Designing an antibody Fv against ThiS

The target is ThiS from Sterolibacterium, a small sulfur-carrier protein of thiamine biosynthesis. The site considered here spans strands, neighbouring loops and a little helix, mixing charged and hydrophobic side chains.

Target sequence: MIEFILNGEIQRREAAVSVAALLEEMALAGKRLAVEMDGRIVPKSQHDRTLVDAGSQLEIVVAVGGG

Starting heavy and light variable domains: VH: EVQLVESGGGLVKPGGSLKLSCAASGFTFSDYYMSWVRQTPEKRLEWVAMIYPDGSKKYYPDSVKGRFTISRDNAKNTLYLQMSSLRSEDTAMYYCARRMKISAFGYWGQGTLVTVSS VL: DIQMTQSPASQSASLGESVTITCLASQTDYLVIAWYQQKPGKSPQLLIYADSYLADGVPSRFSGSGSGTKFSFKISSLQAEDFVSYYCQQNNDSSWTFGGGTKLEIK

This is the structural model for those sequences.
Amino acid sequence: MIEFILNGEIQRREAAVSVAALLEEMALAGKRLAVEMDGRIVPKSQHDRTLVDAGSQLEIVVAVGGG
Amino acid sequence: EVQLVESGGGLVKPGGSLKLSCAASGFTFSDYYMSWVRQTPEKRLEWVAMIYPDGSKKYYPDSVKGRFTISRDNAKNTLYLQMSSLRSEDTAMYYCARRMKISAFGYWGQGTLVTVSS
Amino acid sequence: DIQMTQSPASQSASLGESVTITCLASQTDYLVIAWYQQKPGKSPQLLIYADSYLADGVPSRFSGSGSGTKFSFKISSLQAEDFVSYYCQQNNDSSWTFGGGTKLEIK
């Protein structure tokens, strides 16, 4: 069991998940969005190999046109 | 209210050294990534340093790497920039900035002027 | 390194008009753009983050958008206080790069 913070809210999973897997869970795969983990932007090319583990802090925002 | 107040700027000769300070108040300083950003006389903005909340990691662009050192004292709520081997192109207004989510600079101080001149 | 080309460098407009400022990135690996306003003699202030999200307290006449490597910032219904300078800024991992700025002048 691991805990991490996503957009200010506690999340729990049985094990570490990749950023790509997390986005797929959230039905956000393929959308234009920003992922920041622990103060750094996670580039799209790294989503599939970047693990969200215990104590990670994530901010995810979906880019929308015109605000 | 968030306040960031820079100090320590001044006139210095090329090759010289200067240490800038930024006093932070109105927020839990130790929770935030902090950065220095400078604005040249031509009004161009350039990021020059970033430090993790606990001070464990620091990042610099190539233009200042090896010459500038960012540091923080979380007990004193103060951010620092030690500058050495200064060059004329380092002449700028230096801003202390607090990072917000998605790596934007959400709060800026008023700046401190560094002039590097013979 | 990602370079940001901001245009125009200056723009004249009248009160009540709309203007659009553009930043072009030299490449993309899923860029995220912020926009800043800077009044004369003051530090920059964040207006928009993550391409299109308004920072707290920012009026809705400001907006941003992006597609591919082109990012746009729009001010609708220009007010007197809007005739100042604007900067875009990208970040990717540990790299922060600003556009060259746009000075907006009243006609």
């Amino acid at each position: 069991m691991i805990e991490f913070i996503l957009n200010g809210e506690i999340q729990r999973r049985e094990a570490a998940v990749s950023v790509a897997a997390l986005l797929e869970e959230m039905a956000l795969a393929g959308k234009r969005l920003a992922v920041e983990m622990d103060g750094r932007i996670v580039p799209k090319s790294q989503h599939d190999r970047t693990l969200v583990d215990a104590g990670s802090q994530l901010e995810i925002v979906v880019a929308v046109g015109g605000g | 209210e968030v306040q960031l107040v820079e100090s320590g700027g001044g006139l210095v000769k090329p090759g010289g050294s200067l240490k800038l300070s930024c006093a932070a108040s109105g927020f839990t300083f130790s929770d935030y990534y902090m950065s220095w950003v400078r604005q040249t006389p031509e009004k161009r903005l350039e990021w020059v340093a970033m430090i993790y909340p606990d001070g464990s990691k620091k990042y610099y662009p190539d233009s200042v790497k090896g010459r500038f050192t960012i540091s923080r004292d979380n007990a004193k709520n103060t951010l620092y920039l030690q500058m050495s081997s200064l060059r004329s192109e380092d002449t700028a207004m230096y801003y202390c900035a607090r990072r917000m989510k998605i790596s934007a600079f959400g709060y800026w101080g008023q700046g401190t002027l560094v002039t590097v001149s013979s | 390194d990602i370079q940001m080309t901001q245009s125009p460098a200056s723009q004249s407009a009248s009160l009540g008009e709309s203007v659009t400022i553009t930043c072009l990135a030299s490449q993309t690996d899923y860029l995220v753009i912020a926009w800043y306003q800077q009044k004369p003699g003051k530090s920059p202030q964040l207006l928009i983050y993550a391409d299109s999200y308004l920072a707290d307290g920012v009026p809705s006449r400001f907006s941003g958008s992006g597609s591919g490597t082109k990012f746009s910032f729009k001010i609708s219904s220009l007010q007197a206080e809007d005739f100042v300078s604007y900067y875009c800024q990208q970040n990717n991992d540990s790299s922060w790069t600003f556009g060259g700025g746009t000075k907006l002048e009243i006609k």

Every structure and outcome here is computed, and none is measured. Numbering runs sequentially along each chain and follows no antibody scheme. Each trial alters the best design so far and is compared with it, beginning with a design that has no reliable placement on ThiS.

Does heavy R99D/S103I favour binding or disfavour it? It is predicted to disfavour it. The swaps reverse a charge and replace a small hydroxyl side chain with a hydrophobic one in CDR-H3. Neither design docks convincingly, so contacts cannot explain the result, and the starting design stays.

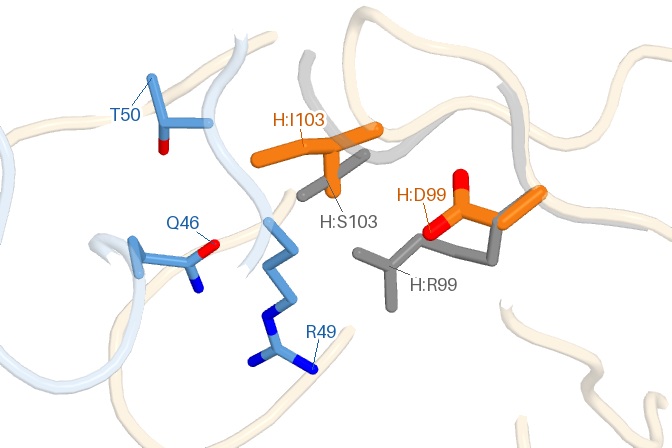
Heavy R99D/S103I, with the old binder laid onto the new pose, shows old side chains in gray, new ones in orange and target Gln46, Arg49 and Thr50 in blue. Each close-up shows one of several predicted models, with close polar atoms joined by dashes; the text counts only contacts that most of the models share.

Is heavy M100Q/light D29V deleterious to binding? Yes, it is predicted to be. CDR-H3 becomes more polar and CDR-L1 loses an acid, but there is still no dependable interface to interpret. Both swaps are dropped.

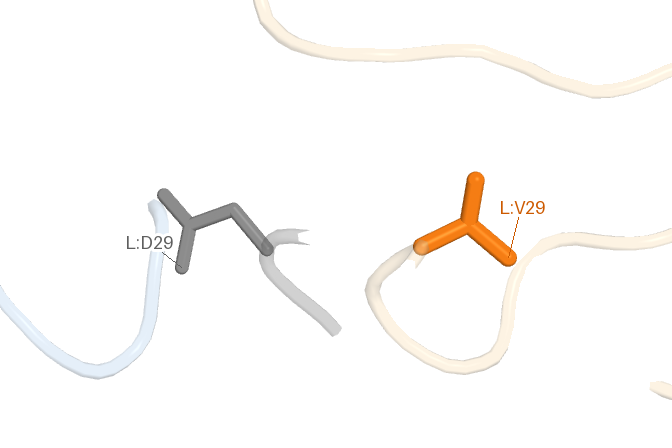
Light D29V, with the old binder laid onto the new pose, has no target residue near enough to draw.

Does heavy R99Q/light L31S/light S52I make the binder stick better? Yes, predicted binding improves greatly, and all three swaps are kept. A defined pose appears, with heavy Gln99 hydrogen-bonding to the backbone of target Gly39. Light Ile52 in CDR-L2 rests against target Ala63 and Val64, a natural hydrophobic match, while light Ser31 in CDR-L1 only grazes target Ile41. Shedding the bulkier arginine and leucine may also help, but no single swap can take the credit.

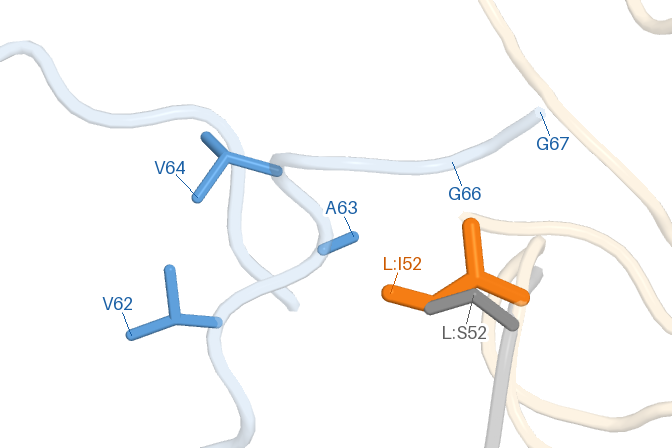
Light S52I is shown with target Val62, Ala63, Val64, Gly66 and Gly67.

What is the likely effect of light Y30F/V32S? A loss in predicted binding, so the pair is discarded. In CDR-L1, Tyr30 lies against target Arg32 and Val32 against target Ala34. Afterwards, light Phe30 merely brushes target Lys44, and light Ser32 scarcely reaches target Ala34 and Ile41. Serine may be too small and polar for this patch.

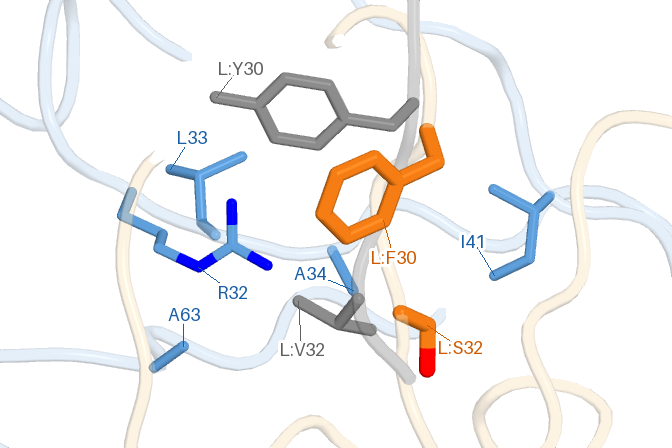
Light Y30F/V32S is shown with target Arg32, Leu33, Ala34, Ile41 and Ala63.

Could heavy Y59F/light S94D give a tighter hold? Yes, the modelled hold is tighter, and both swaps carry forward. Heavy Phe59 in CDR-H2 leans on target Arg40 as the tyrosine did. Light residue 94 in CDR-L3 makes only glancing contact with that arginine before and after, though its new negative charge may complement it. Heavy Lys57 also comes near the arginine, an unfavourable pairing, so the contacts do not clearly explain the gain.

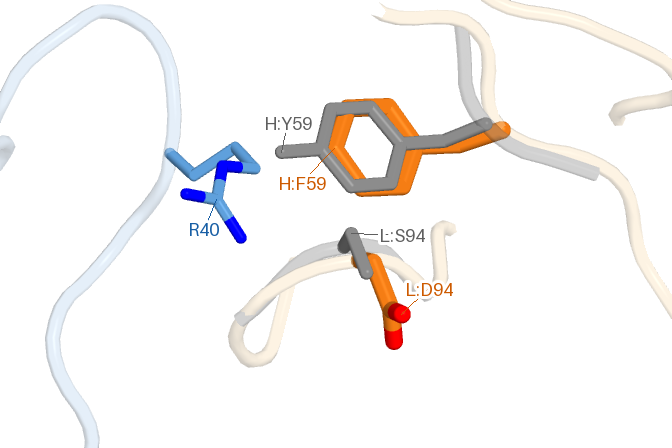
Heavy Y59F/light S94D is shown with target Arg40.

Does heavy Q99G/I102L favour binding or disfavour it? The prediction strongly disfavours it, and neither swap is kept. Heavy Gln99 bonds to target Gly39, while heavy Ile102, also in CDR-H3, covers target Glu59 and Val61 and bonds through its backbone to target Glu36. The variant has no trustworthy pose. Glycine may loosen the loop, and leucine's different branching may alter its fit.

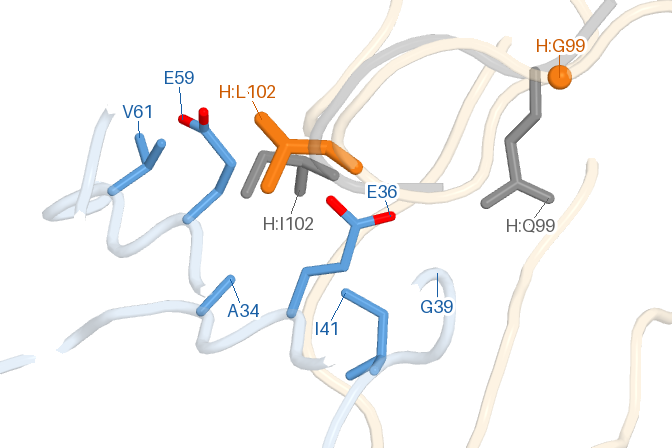
Heavy Q99G/I102L is shown with target Glu36, Gly39, Glu59 and Val61.

Is light Y30F/I33V deleterious? No, it is predicted to be advantageous, and this becomes the best design so far. Light Phe30 stays against target Arg32, giving up the hydrogen bond the tyrosine makes in the preceding design. Light residue 33 has no lasting target contact either way, so any effect is probably indirect, and the contacts leave the gain unexplained. The earlier loss with Y30F may therefore owe more to V32S.

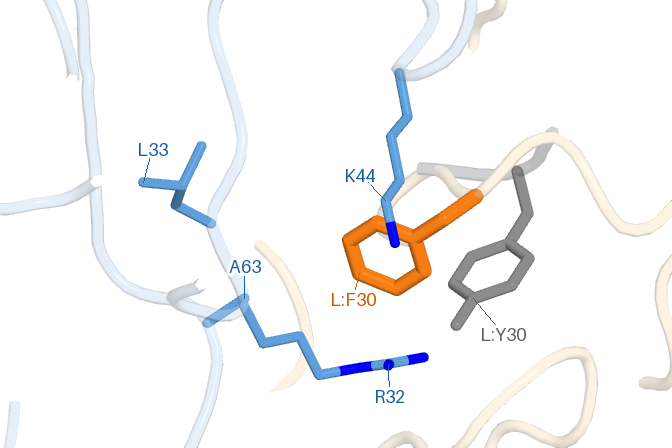
Light Y30F is shown with target Arg32, Leu33, Lys44 and Ala63.

Does heavy Q99E/light I52M make the binder stick better? No, predicted binding is far worse, and the pair is dropped. Heavy Gln99's bond to target Gly39 and light Ile52's packing against target Ala63 and Val64 give way to an uncertain placement. Glutamate lacks the amide's hydrogen-bond donor and adds charge near target acids, while flexible methionine may fit less snugly.

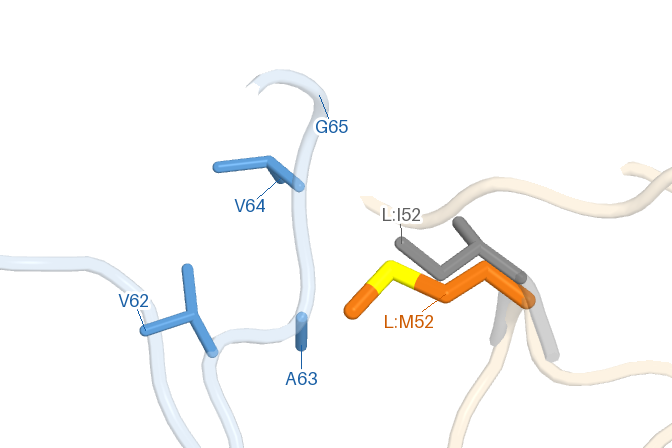
Light I52M, laid onto the earlier design's pose, is shown with target Val62, Ala63, Val64 and Gly65.

What is the likely effect of heavy Y52D/I102L? A large predicted loss, so neither swap stays. Heavy Tyr52 in CDR-H2 hydrogen-bonds to target Arg40 and the Asp38 backbone, whereas the shorter aspartate makes no consistent contact. Heavy Leu102 keeps target Glu36 and Val61 but trades Glu59 for Ala34. Heavy Ser103's packing and light Asn91's bond at target Ile41 also disappear, suggesting a wider disturbance.

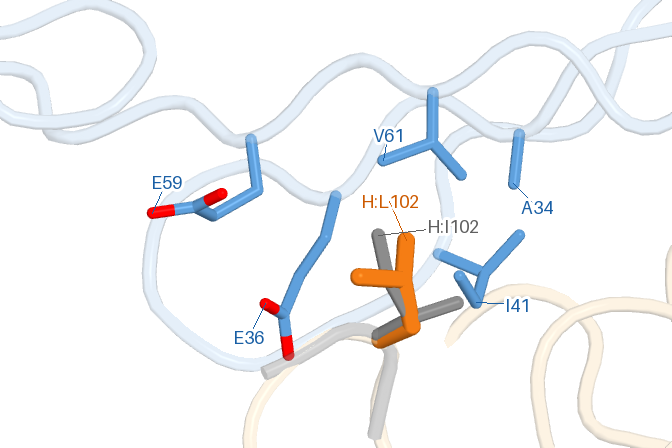
Heavy I102L is shown with target Ala34, Glu36, Ile41, Glu59 and Val61.

Could heavy Y33F/light D29I give a tighter hold? No, the predicted hold is far looser, and both are discarded. Heavy Tyr33 in CDR-H1 lies over target Asp38 and Gly39, bonding to the Asp38 backbone. Light Asp29 meets target Pro43 and hydrogen-bonds to Lys44 and Ser45, plausibly capping the start of their helix. Both swaps remove polar groups, which may be why the variant cannot be placed reliably.

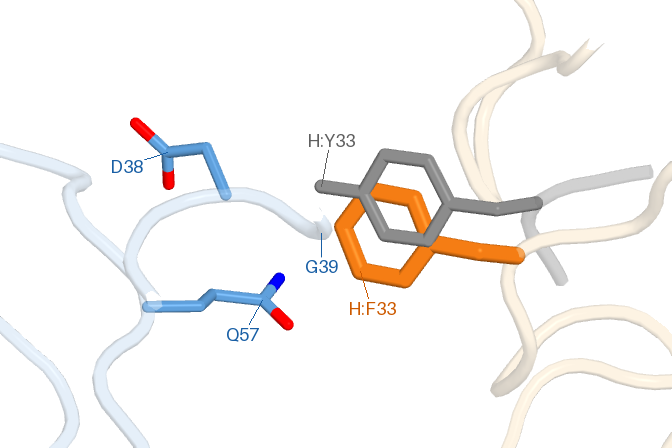
Heavy Y33F is shown with target Asp38, Gly39 and Gln57.

Does heavy I102F/S103E favour binding or disfavour it? It sharply disfavours predicted binding and is set aside. Heavy Phe102 touches more of the target than isoleucine does, and heavy Glu103 and light Asp94 gain salt bridges to target Arg40. However, heavy Ser103's hydrogen bonds to target Glu36 and Gly39 vanish, as does heavy Tyr52's to target Asp38. The new contacts apparently cannot replace that network.

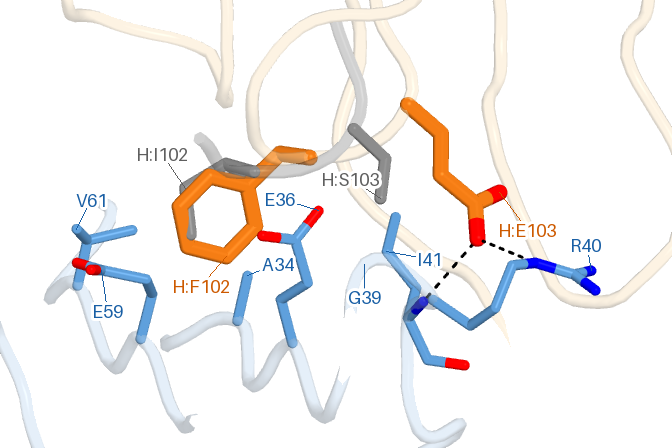
Heavy I102F/S103E is shown with target Glu36, Gly39, Arg40, Ile41 and Val61.

Is heavy F59L/light D29R/light Y53M deleterious? Yes, severely so in the prediction, and none is retained. Heavy Phe59 had rested on target Arg40, and light Tyr53 in CDR-L2 on target Val61 while bonding to the Val62 backbone. Both rings go, and light Asp29's charge is reversed beside target Lys44. No credible pose remains, and any of the three could be responsible.

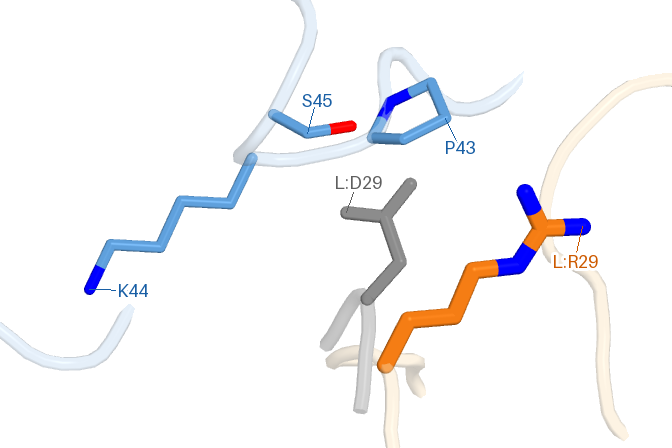
Light D29R is shown with target Pro43, Lys44 and Ser45.

Does heavy Y52S/heavy I102Y/light Y53F make the binder stick better? No, computed binding is much worse, so all are dropped. The variant's placement is uncertain. Serine probably cannot match heavy Tyr52's reach to target Asp38 and Arg40, and heavy Tyr102 may crowd target Glu59 and Val61. Light Phe53 lacks the hydroxyl that likely bonds to target Val62.

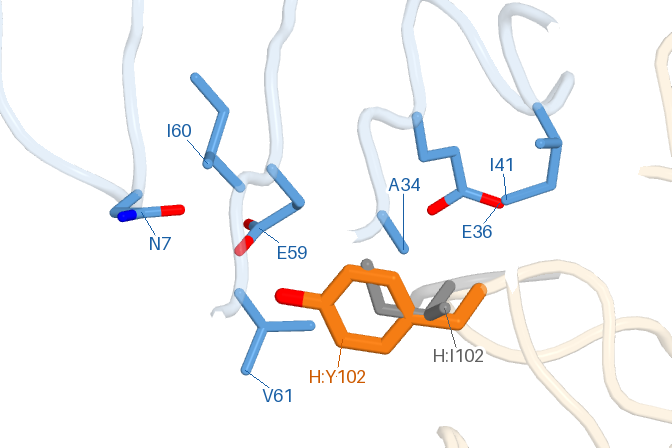
Heavy I102Y is shown with target Ala34, Glu36, Ile41, Glu59 and Val61.

What is the likely effect of light F30W/N91M? A predicted loss, leaving the best design so far unchanged. Light Trp30 meets target Arg32 as phenylalanine does. Light Met91 in CDR-L3 still touches target Ile41 but loses asparagine's hydrogen bond to its backbone. That bond may matter more than the one heavy Gln99 gains to target Glu36.

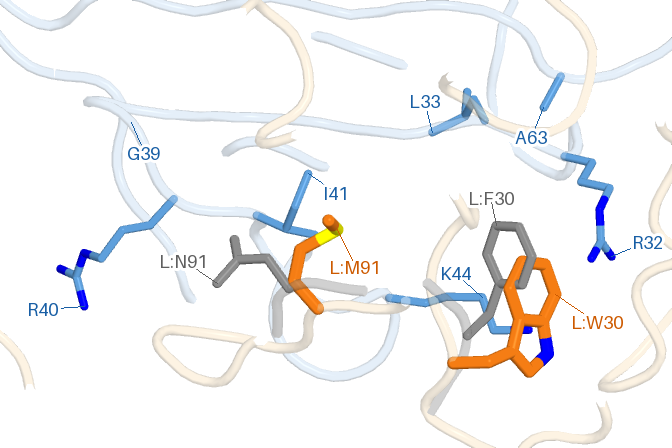
Light F30W/N91M is shown with target Arg32, Gly39, Arg40 and Ile41.

Could heavy Q99N/light S31D give a tighter hold? No, a much looser one is expected, and the pair is discarded. Heavy Asn99, a carbon shorter than glutamine, loses the bond to target Gly39, suggesting that reach matters. Light Asp31 engages target Arg32 where serine only skimmed target Ile41, while light Phe30 loses its packing against that arginine.

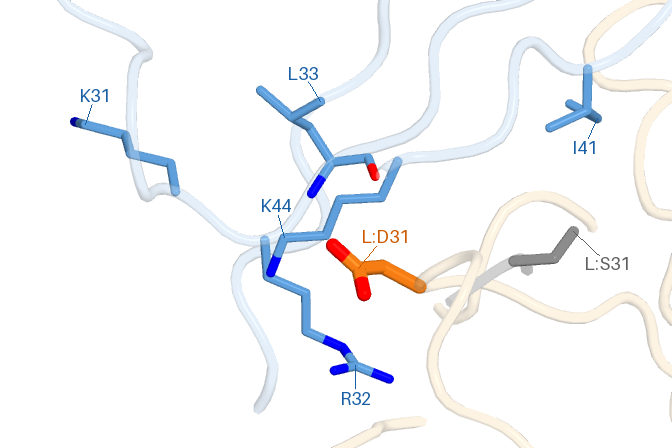
Light S31D is shown with target Lys31, Arg32, Leu33, Ile41 and Lys44.

Does heavy Q99V/light S31Y favour binding or disfavour it? It heavily disfavours modelled binding, and neither swap stays. The variant has no convincing pose. Heavy Val99's side chain cannot hydrogen-bond to target Gly39, and light Tyr31 may be too bulky for serine's place near target Ile41.

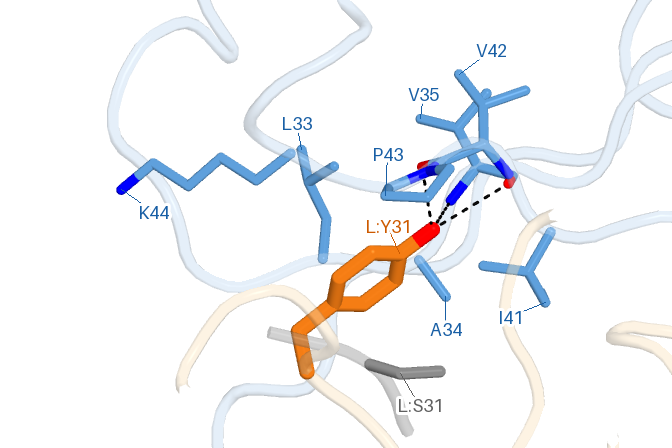
Light S31Y is shown with target Leu33, Ala34, Ile41, Pro43 and Lys44.

Is heavy S103N/light A50D deleterious? Yes, the predicted harm is large, and both are dropped. Heavy Ser103 bonds to target Glu36 and Gly39 and nestles against Ile41, while light Ala50 in CDR-L2 just reaches target Val61 and Ala63. The variant no longer docks reliably. Asparagine may overfill the first space, and aspartate may bury a charge in the second.

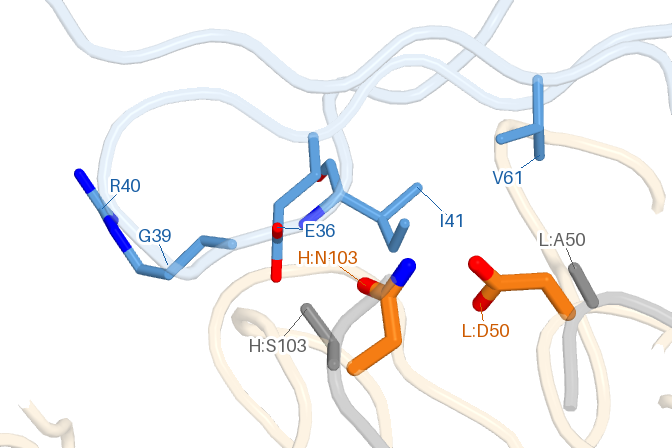
Heavy S103N/light A50D, laid onto the earlier design's pose, is shown with target Glu36, Gly39, Arg40, Ile41 and Val61.

Does light I52S/N91Y make the binder stick better? No, predicted binding falls greatly, and the pair is not kept. Light Ser52 exchanges packing against target Ala63 and Val64 for a bond to the Val64 backbone. Light Tyr91 touches target Ile41 without asparagine's hydrogen bond, and heavy Tyr52 loses its bond to target Arg40. The new polar contact seems poor compensation.

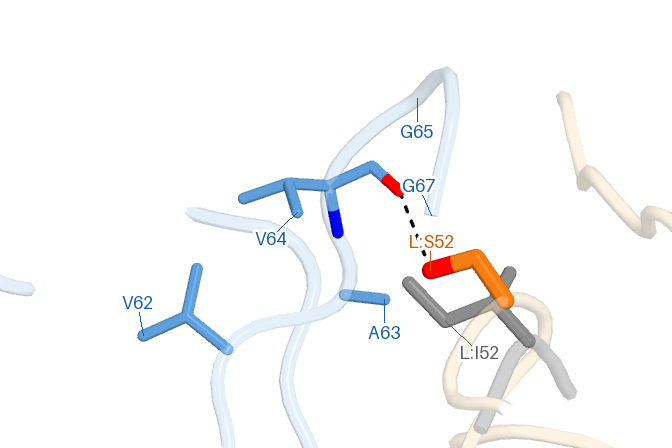
Light I52S is shown with target Val62, Ala63, Val64, Gly65 and Gly67.

The overall best design carries heavy Y59F/R99Q and light Y30F/L31S/I33V/S52I/S94D. It is predicted to bind far better than the start, with moderate confidence in its interface.

Final sequences: VH: EVQLVESGGGLVKPGGSLKLSCAASGFTFSDYYMSWVRQTPEKRLEWVAMIYPDGSKKFYPDSVKGRFTISRDNAKNTLYLQMSSLRSEDTAMYYCARQMKISAFGYWGQGTLVTVSS VL: DIQMTQSPASQSASLGESVTITCLASQTDFSVVAWYQQKPGKSPQLLIYADIYLADGVPSRFSGSGSGTKFSFKISSLQAEDFVSYYCQQNNDDSWTFGGGTKLEIK

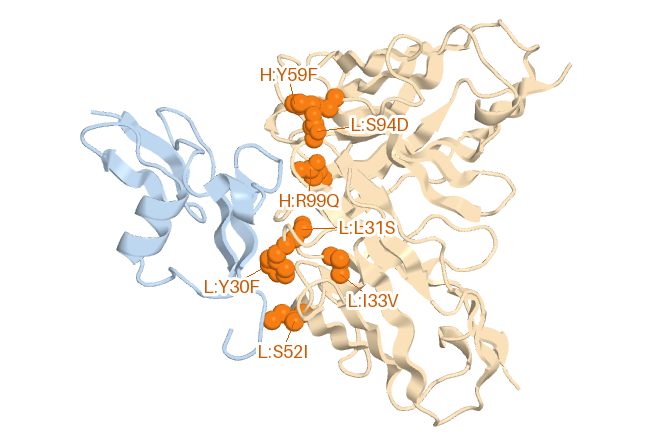
The whole final complex shows the target in pale blue, the binder in pale orange and side chains that differ from the start as orange spheres.

The predictions favour a binder that hydrogen-bonds along the target from Glu36 to Ile41, often to the backbone. That means tyrosines at heavy 33 and 52, glutamine at heavy 99, a small serine at heavy 103 and asparagine at light 91. Acids suit light 29, at the target helix, and light 93, which forms a salt bridge with target Arg40.

Around this polar centre they favour hydrophobic packing: heavy Ile102 and light Tyr53 on target Val61, light Ile52 on target Ala63 and Val64, and light Val32 on target Ala34. Phenylalanines at heavy 59 and light 30 lie against target Arg40 and Arg32, respectively.

Because the swaps come in groups, each preference is an inference. Together, the predictions argue against replacing heavy Gln99, enlarging heavy 102 or 103, adding bulk or charge at light 31, and trading well-placed hydrogen bonds for extra contact.